Side-chain changes in a nanobody designed against a bacterial ANTAR domain protein

One aspartate stood out on our target, a bacterial ANTAR domain-containing protein. It was the lone acid in a helical site otherwise made mostly of hydrophobic and positively charged side chains. No assay lay behind this work: the structures and the outcomes alike were computer predictions.

The target sequence, possibly a single domain of the protein, was: MLRLDGDDMDRLVEEENRRMRRLRFIVDLARSVLMQSDLSIQEAYRIMEDAKKAALILFPDKEDVYDLIYAPRFKRIISGKFTMHGSYFGKN

The starting nanobody was: QLQLVESGGGLVQAGGSMRLSCAASRNTIDYYMGWHRQAPGKQRELVAKILRSITHYADSVKGRFTISRDNTKNTVYLQMNSLKVEDTAVYYCAAEPLDSDNEYWGQGTQVTVSS

A model of the two together, with the target as the first chain:
């Protein structure tokens, strides 16, 4: 059984905060690339897959959370971009 | 320890192109790899980063510079096109593993853009 003192707890909090900042950066960059770049659908799926792989390096035991929160957002972007003669959406 | 070695810098005319290389001493698949630059009298600034297939660019280089990687050679590239005098700087390769606080830096390579 591991014992944690105050210095160990502070270190764990700092590491968690660093990993969270990196996760937000990765997700924001992946979203930006998906929305802005002229990608093939295969390249878009590779970006989504790579964002997940990087996220699970940061948080190996949180795949379920990732799949609940971030994966649907990326899938929506890809679906909107690639179903698209999307220049036709929203017309009466 | 991770070692990074830059190459490819030198003198180029404005409007020209140059490619920088950063060879890593081991696999960096789960490292944030990037290029930074520092002009005389200025702060070091991010130019581009890459994590697997995900890329990011500073606004000042978007559309002109492309970062890429070859994982079989453990090498990251910066293709610089349409170079401007303002791109003159020492360019540094940097590597940051996703799962630690470590940062690794190369020695830098000089890029000089003449008008």
């Amino acid at each position: 059984m591991l014992r944690l003192d105050g210095d160990d707890m502070d270190r764990l909090v700092e590491e968690e905060n660093r990993r969270m900042r990196r996760l937000r950066f990765i997700v924001d960059l992946a979203r930006s690339v998906l929305m802005q770049s002229d990608l093939s659908i295969q390249e878009a799926y590779r970006i989504m897959e790579d964002a997940k792989k990087a996220a699970l390096i940061l948080f190996p035991d949180k795949e379920d959370v990732y799949d609940l929160i971030y994966a649907p957002r990326f899938k929506r972007i890809i679906s909107g971009k690639f179903t698209m003669h999307g220049s036709y959406f929203g017309k009466n | 320890q991770l070692q990074l070695v830059e190459s490819g810098g030198g003198l180029v005319q404005a409007g020209g192109s140059m490619r920088l290389s950063c060879a890593a001493s081991r696999n960096t698949i789960d490292y944030y790899m990037g290029w930074h630059r520092q002009a005389p009298g200025k702060q070091r600034e991010l130019v581009a980063k890459i994590l697997r297939s995900i890329t990011h660019y500073a606004d000042s280089v978007k559309g002109r510079f492309t970062i890429s990687r070859d994982n079989t050679k453990n090498t990251v590239y910066l293709q610089m096109n349409s170079l401007k005098v303002e791109d003159t700087a020492v360019y540094y390769c940097a590597a940051e593993p996703l799962d630690s606080d470590n940062e690794y830096w190369g020695q830098g390579t000089q890029v000089t853009v003449s008008s």

Residues were numbered sequentially along each chain, not by an antibody scheme, which made our aspartate Asp50. The nanobody's CDR2 loop met it and the hydrophobic surface around target Leu29, CDR1 touched target Phe25 and Ile57, and CDR3 reached target Arg18 and Arg22. Each design was made from, and compared with, the best one so far, called the template.

We began with L98A in CDR3, which underperformed the template by a wide margin in silico. Nanobody Leu98 had rested against target Ala54 and Ile57 and made a backbone hydrogen bond with Arg22. With alanine, the nanobody could not be placed reliably, perhaps because a single methyl group left too much of that hydrophobic patch uncovered.

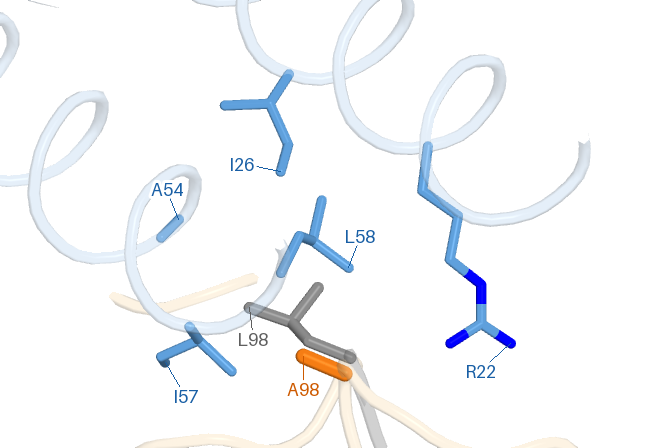
L98A, with the old side chain in gray, the new one in orange, and target Arg22, Ala54, Ile57 and Leu58 in blue. Dashes in these pictures mark polar contacts in a single prediction; a bond that most other predictions lack is treated as absent in the text.

R52N, in CDR2, also underperformed badly. Nanobody Arg52 had lain against target Asp50 and Lys53, forming a salt bridge with the aspartate despite the lysine's positive charge nearby. Asparagine gave no dependable complex. Being short and neutral, it probably replaced neither the reach nor the charge of arginine.

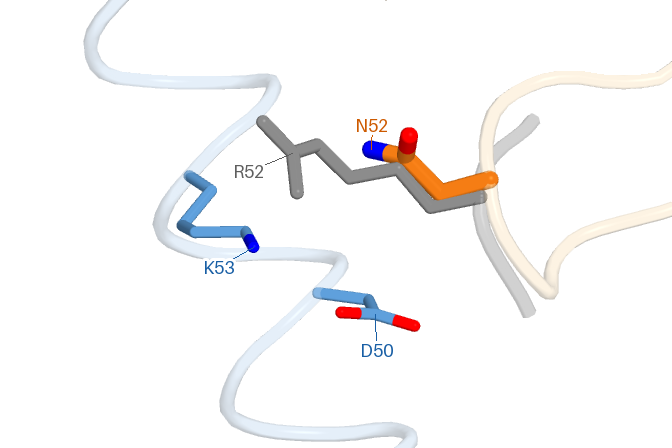
R52N beside target Asp50 and Lys53.

With H56Y, further along CDR2, the design came out level with the template and was not kept. Histidine and tyrosine both leaned on target Leu29, so one ring seemed to serve about as well as the other.

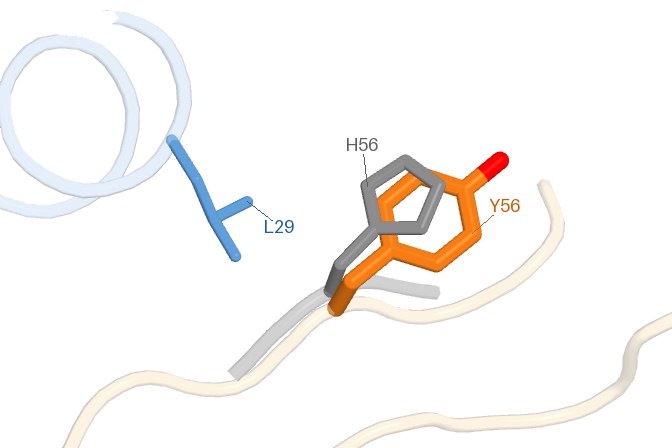
H56Y beside target Leu29.

The next design paired E96S and S100D in CDR3, and it roughly matched the template without replacing it. Shortening nanobody Glu96 to serine removed its salt bridge with target Arg22. Nanobody Ser100 had only grazed the target's Arg18 and Arg22, whereas Asp100 made a backbone hydrogen bond with Arg22, and nanobody Asp101 gained a salt bridge to it. The arginine had changed partners, which may explain the even result.

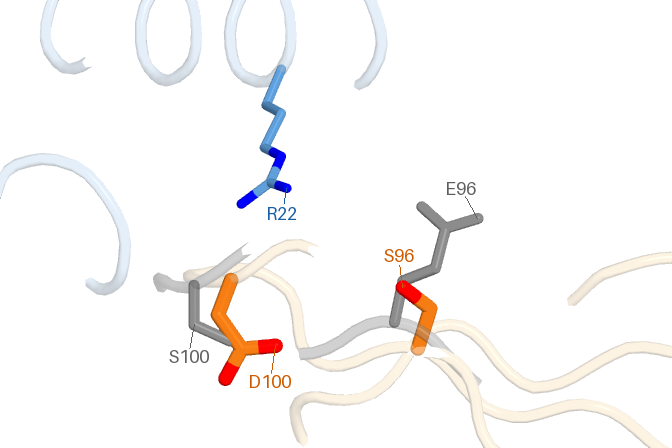
E96S and S100D around target Arg22.

Back in CDR2, S53Y heavily underperformed in silico. Nanobody Ser53 had touched target Arg46 and held Asp50 through both backbone and side-chain hydrogen bonds. The tyrosine design had no trustworthy placement. Tyrosine keeps a hydroxyl, but carries it on the far end of a large ring, probably too far out to do the serine's job.

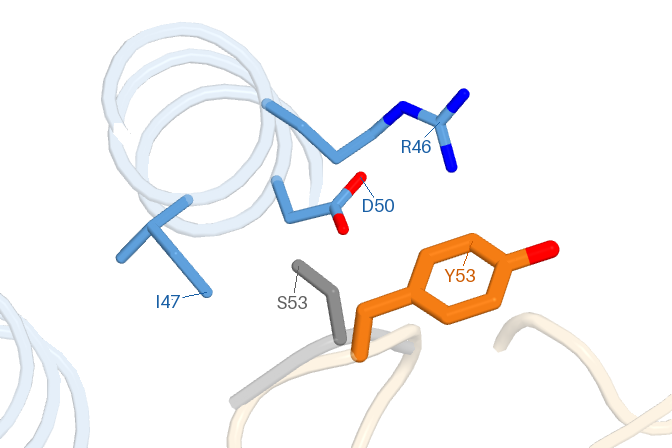
S53Y near target Arg46, Ile47 and Asp50.

Combining Y32N in CDR1 with I54R in CDR2 gave a design that underperformed severely. Nanobody Tyr32 had lain against target Phe25, and Ile54 among target Leu29, Ala30, Asp50 and Ala51. No convincing complex remained. Losing an aromatic contact could have been costly, as could pushing a charge into a largely nonpolar spot, but the two effects could not be separated.

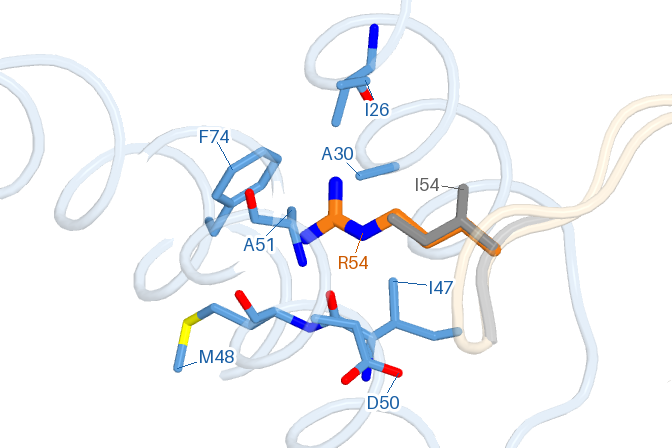
I54R, laid onto the template's pose, among target Ile26, Ala30, Ile47, Asp50 and Ala51.

R52W underperformed too, though less drastically than asparagine had at this CDR2 position. Tryptophan offered plenty of surface to set against target Asp50 and Lys53, but no charge for the arginine's salt bridge. The placement was uncertain, so I could infer only that bulk alone was a poor substitute.

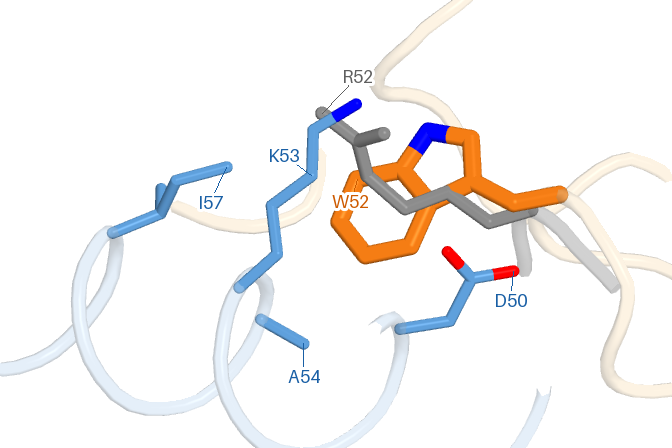
R52W with target Asp50, Lys53, Ala54 and Ile57.

In CDR1, D30L underperformed the template by a long way. Nanobody Asp30 had touched target Ile57, so leucine might have seemed the more natural neighbour, yet the model found no clear arrangement for it. The contacts did not explain this result.

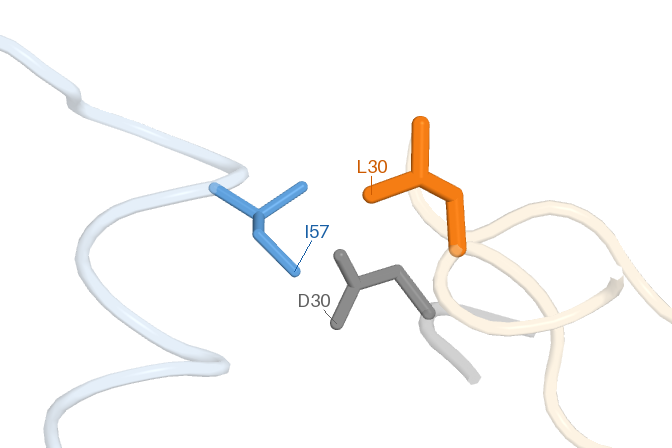
D30L next to target Ile57.

Then came S53Y in CDR2 together with L98Y in CDR3, and the pair greatly underperformed in silico. Large rings replaced the serine that had bonded to target Asp50 and the leucine that had covered target Ala54 and Ile57, and the complex became ill-defined. Since S53Y had also done great damage alone, this told us little about tyrosine at position 98.

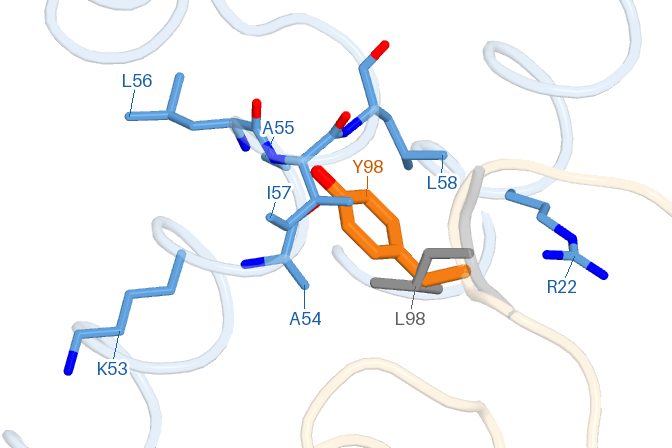
L98Y, laid onto the template's pose, near target Arg22, Ala54, Ile57 and Leu58.

A design carrying I54V in CDR2 and S100T in CDR3 also underperformed sharply. Both mutations were chemically modest, but the nanobody no longer had a reliable position. Its Ile54 had been well seated by target Leu29, Ala30 and Ala51, while Ser100 had merely brushed the target's arginines. That made the shorter valine the likelier cause, although neither mutation was tested alone.

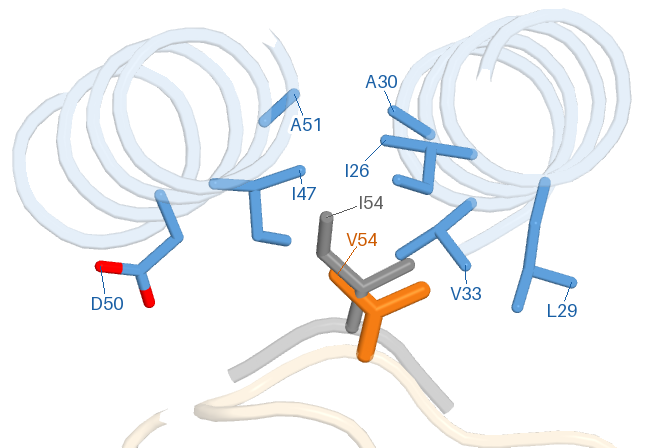
I54V among target Leu29, Ala30, Val33, Ile47 and Ala51.

H56W in CDR2 with D101H in CDR3 performed on a par with the template, which stayed in place. Tryptophan rested on target Leu29 just as histidine had. At nanobody position 101, a salt bridge to target Arg18 gave way to a hydrogen bond and packing against the same residue. Nanobody Glu96 also settled against target Arg22, and Asp99 against Ile57, possibly making up for the lost charge pair.

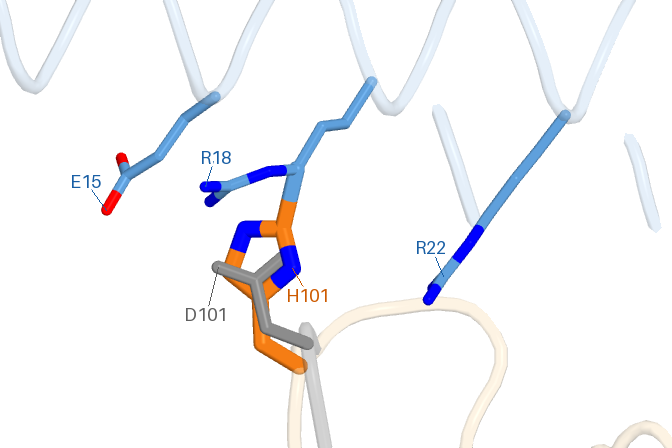
D101H with target Glu15, Arg18 and Arg22.

When L51K was made in CDR2, the design underperformed markedly, falling far behind the template. Nanobody Leu51 had contacted target Ile26 and Ala54, neither of which has a side chain able to compensate a charge. Lysine produced no credible complex, consistent with the cost of taking its amino group out of water.

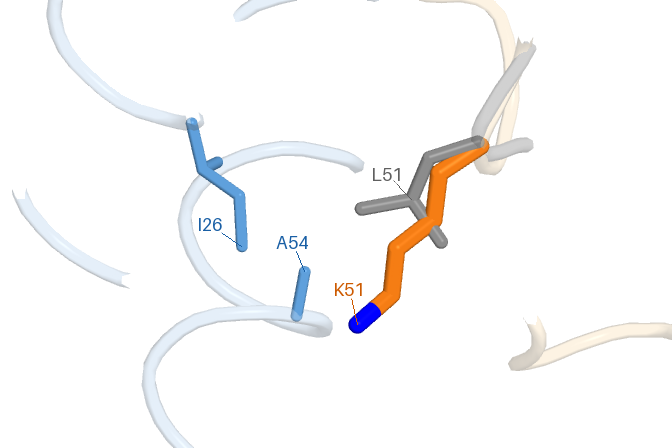
L51K, laid onto the template's pose, beside target Ile26 and Ala54.

S53M, again in CDR2, underperformed the template, though not as heavily as tyrosine had there. Methionine had no hydroxyl for the serine's hydrogen bond to target Asp50, and no reliable complex emerged. Its flexible side chain may have been less awkward than a rigid ring, while still being too large for the spot.

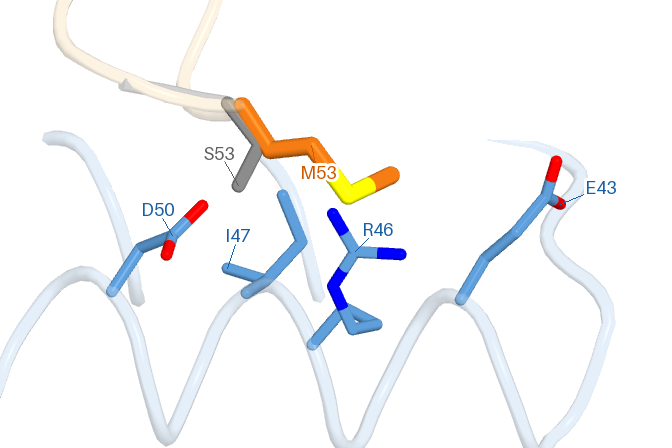
S53M near target Glu43, Arg46, Ile47 and Asp50.

L98V, in CDR3, outperformed the template by a wide margin in silico. Where leucine had met target Ala54 and Ile57, valine met Leu58, and the loop's other contacts shifted around it. Nanobody Asp99 took over backbone hydrogen bonding with target Arg22 from positions 97 and 98, and also lay against Ile57. Nanobody Asp101 replaced Glu96 as that arginine's salt-bridge partner, while Leu51 lost its contact with target Ile26. Valine may have been compact enough to let the loop reseat while keeping hydrophobic surface that alanine lacked. This design became the template.

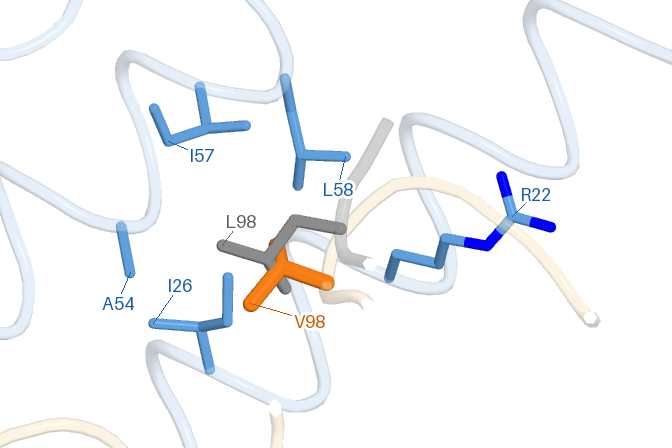
L98V with target Arg22, Ile26, Ala54, Ile57 and Leu58.

Together, I54L and H56L in CDR2 outperformed the Val98 template in silico, and both were carried forward. Nanobody Ile54 had by then been touching target Leu29, Ala30, Val33, Ile47, Asp50 and Ala51. Leucine kept Leu29, Ala30, Ile47 and Ala51, and nanobody Leu56 stayed on Leu29. Elsewhere, Val98 gained contact with target Ile57, and nanobody Ser53 lost touch with target Arg46. A better hydrophobic fit was a plausible reason, but neither mutation could take the credit alone.

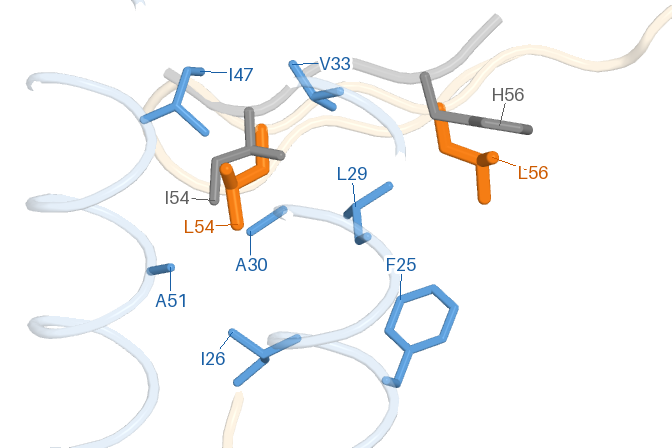
I54L and H56L with target Phe25, Leu29, Ala30, Val33, Ile47 and Ala51.

Adding S53D in CDR2 and S100E in CDR3 produced a design that far underperformed this template. Nanobody Asp53 formed a salt bridge with target Arg46 and kept the backbone hydrogen bond with Asp50, but lost the serine's other hydrogen bond and set one negative charge against another. Nanobody Glu100 made a backbone hydrogen bond with target Arg22, which serine had scarcely reached. That arginine also regained nanobody Glu96 and Pro97 as partners and lost Asp99. Repulsion at target Asp50 was a likely cost, though the changes in CDR3 could have contributed.

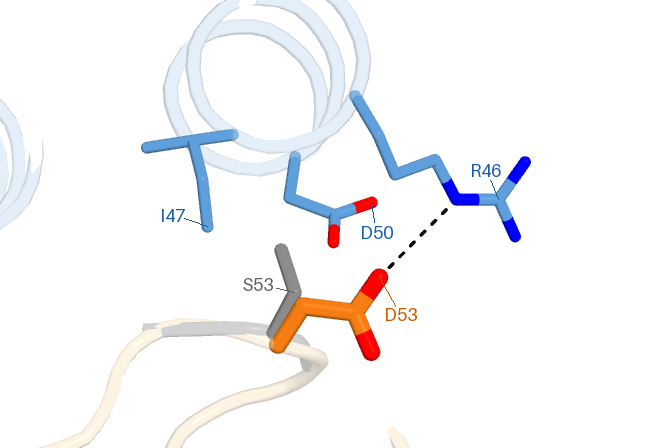
S53D beside target Arg46, Ile47 and Asp50.

The best design overall therefore carried I54L, H56L and L98V. It far outperformed the starting nanobody in silico, and its interface was predicted with confidence.

Its sequence was: QLQLVESGGGLVQAGGSMRLSCAASRNTIDYYMGWHRQAPGKQRELVAKILRSLTLYADSVKGRFTISRDNTKNTVYLQMNSLKVEDTAVYYCAAEPVDSDNEYWGQGTQVTVSS

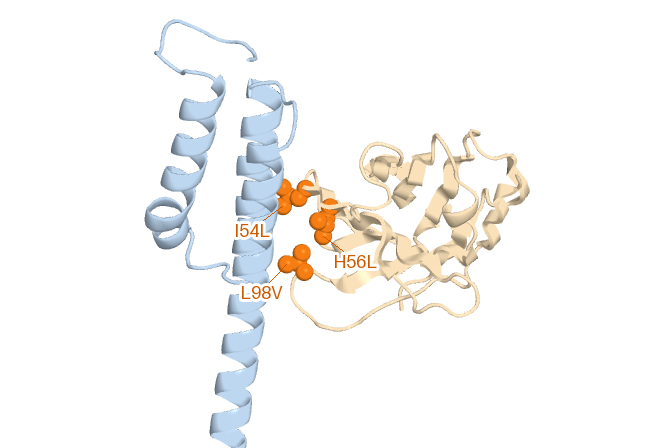
The whole final complex, with the target in pale blue, the nanobody in pale orange, and the I54L, H56L and L98V side chains as orange spheres.

What, then, did this target want from a binder? The predictions favored a hydrophobic centre of carefully sized side chains: nanobody Leu51 against target Ile26 and Ala54, Leu54 among Leu29, Ala30, Ile47 and Ala51, and Val98 against Ile57 and Leu58. Position 56 was more forgiving, with rings or leucine all resting on target Leu29. Around that centre, they favored nanobody Arg52 and a small hydrogen-bonding Ser53 at target Asp50, and an acidic CDR3 partner for target Arg22. In CDR1, Asp30 stayed on target Ile57 and Tyr32 on Phe25.

For predicted binding, the things to avoid in the nanobody were charge in the hydrophobic centre, bulk or an acid at position 53, replacing Arg52 with a neutral residue, leucine at position 30, and trimming position 98 down to alanine. The warnings against an acid at 53, and against arginine or valine at 54, rested only on paired mutations.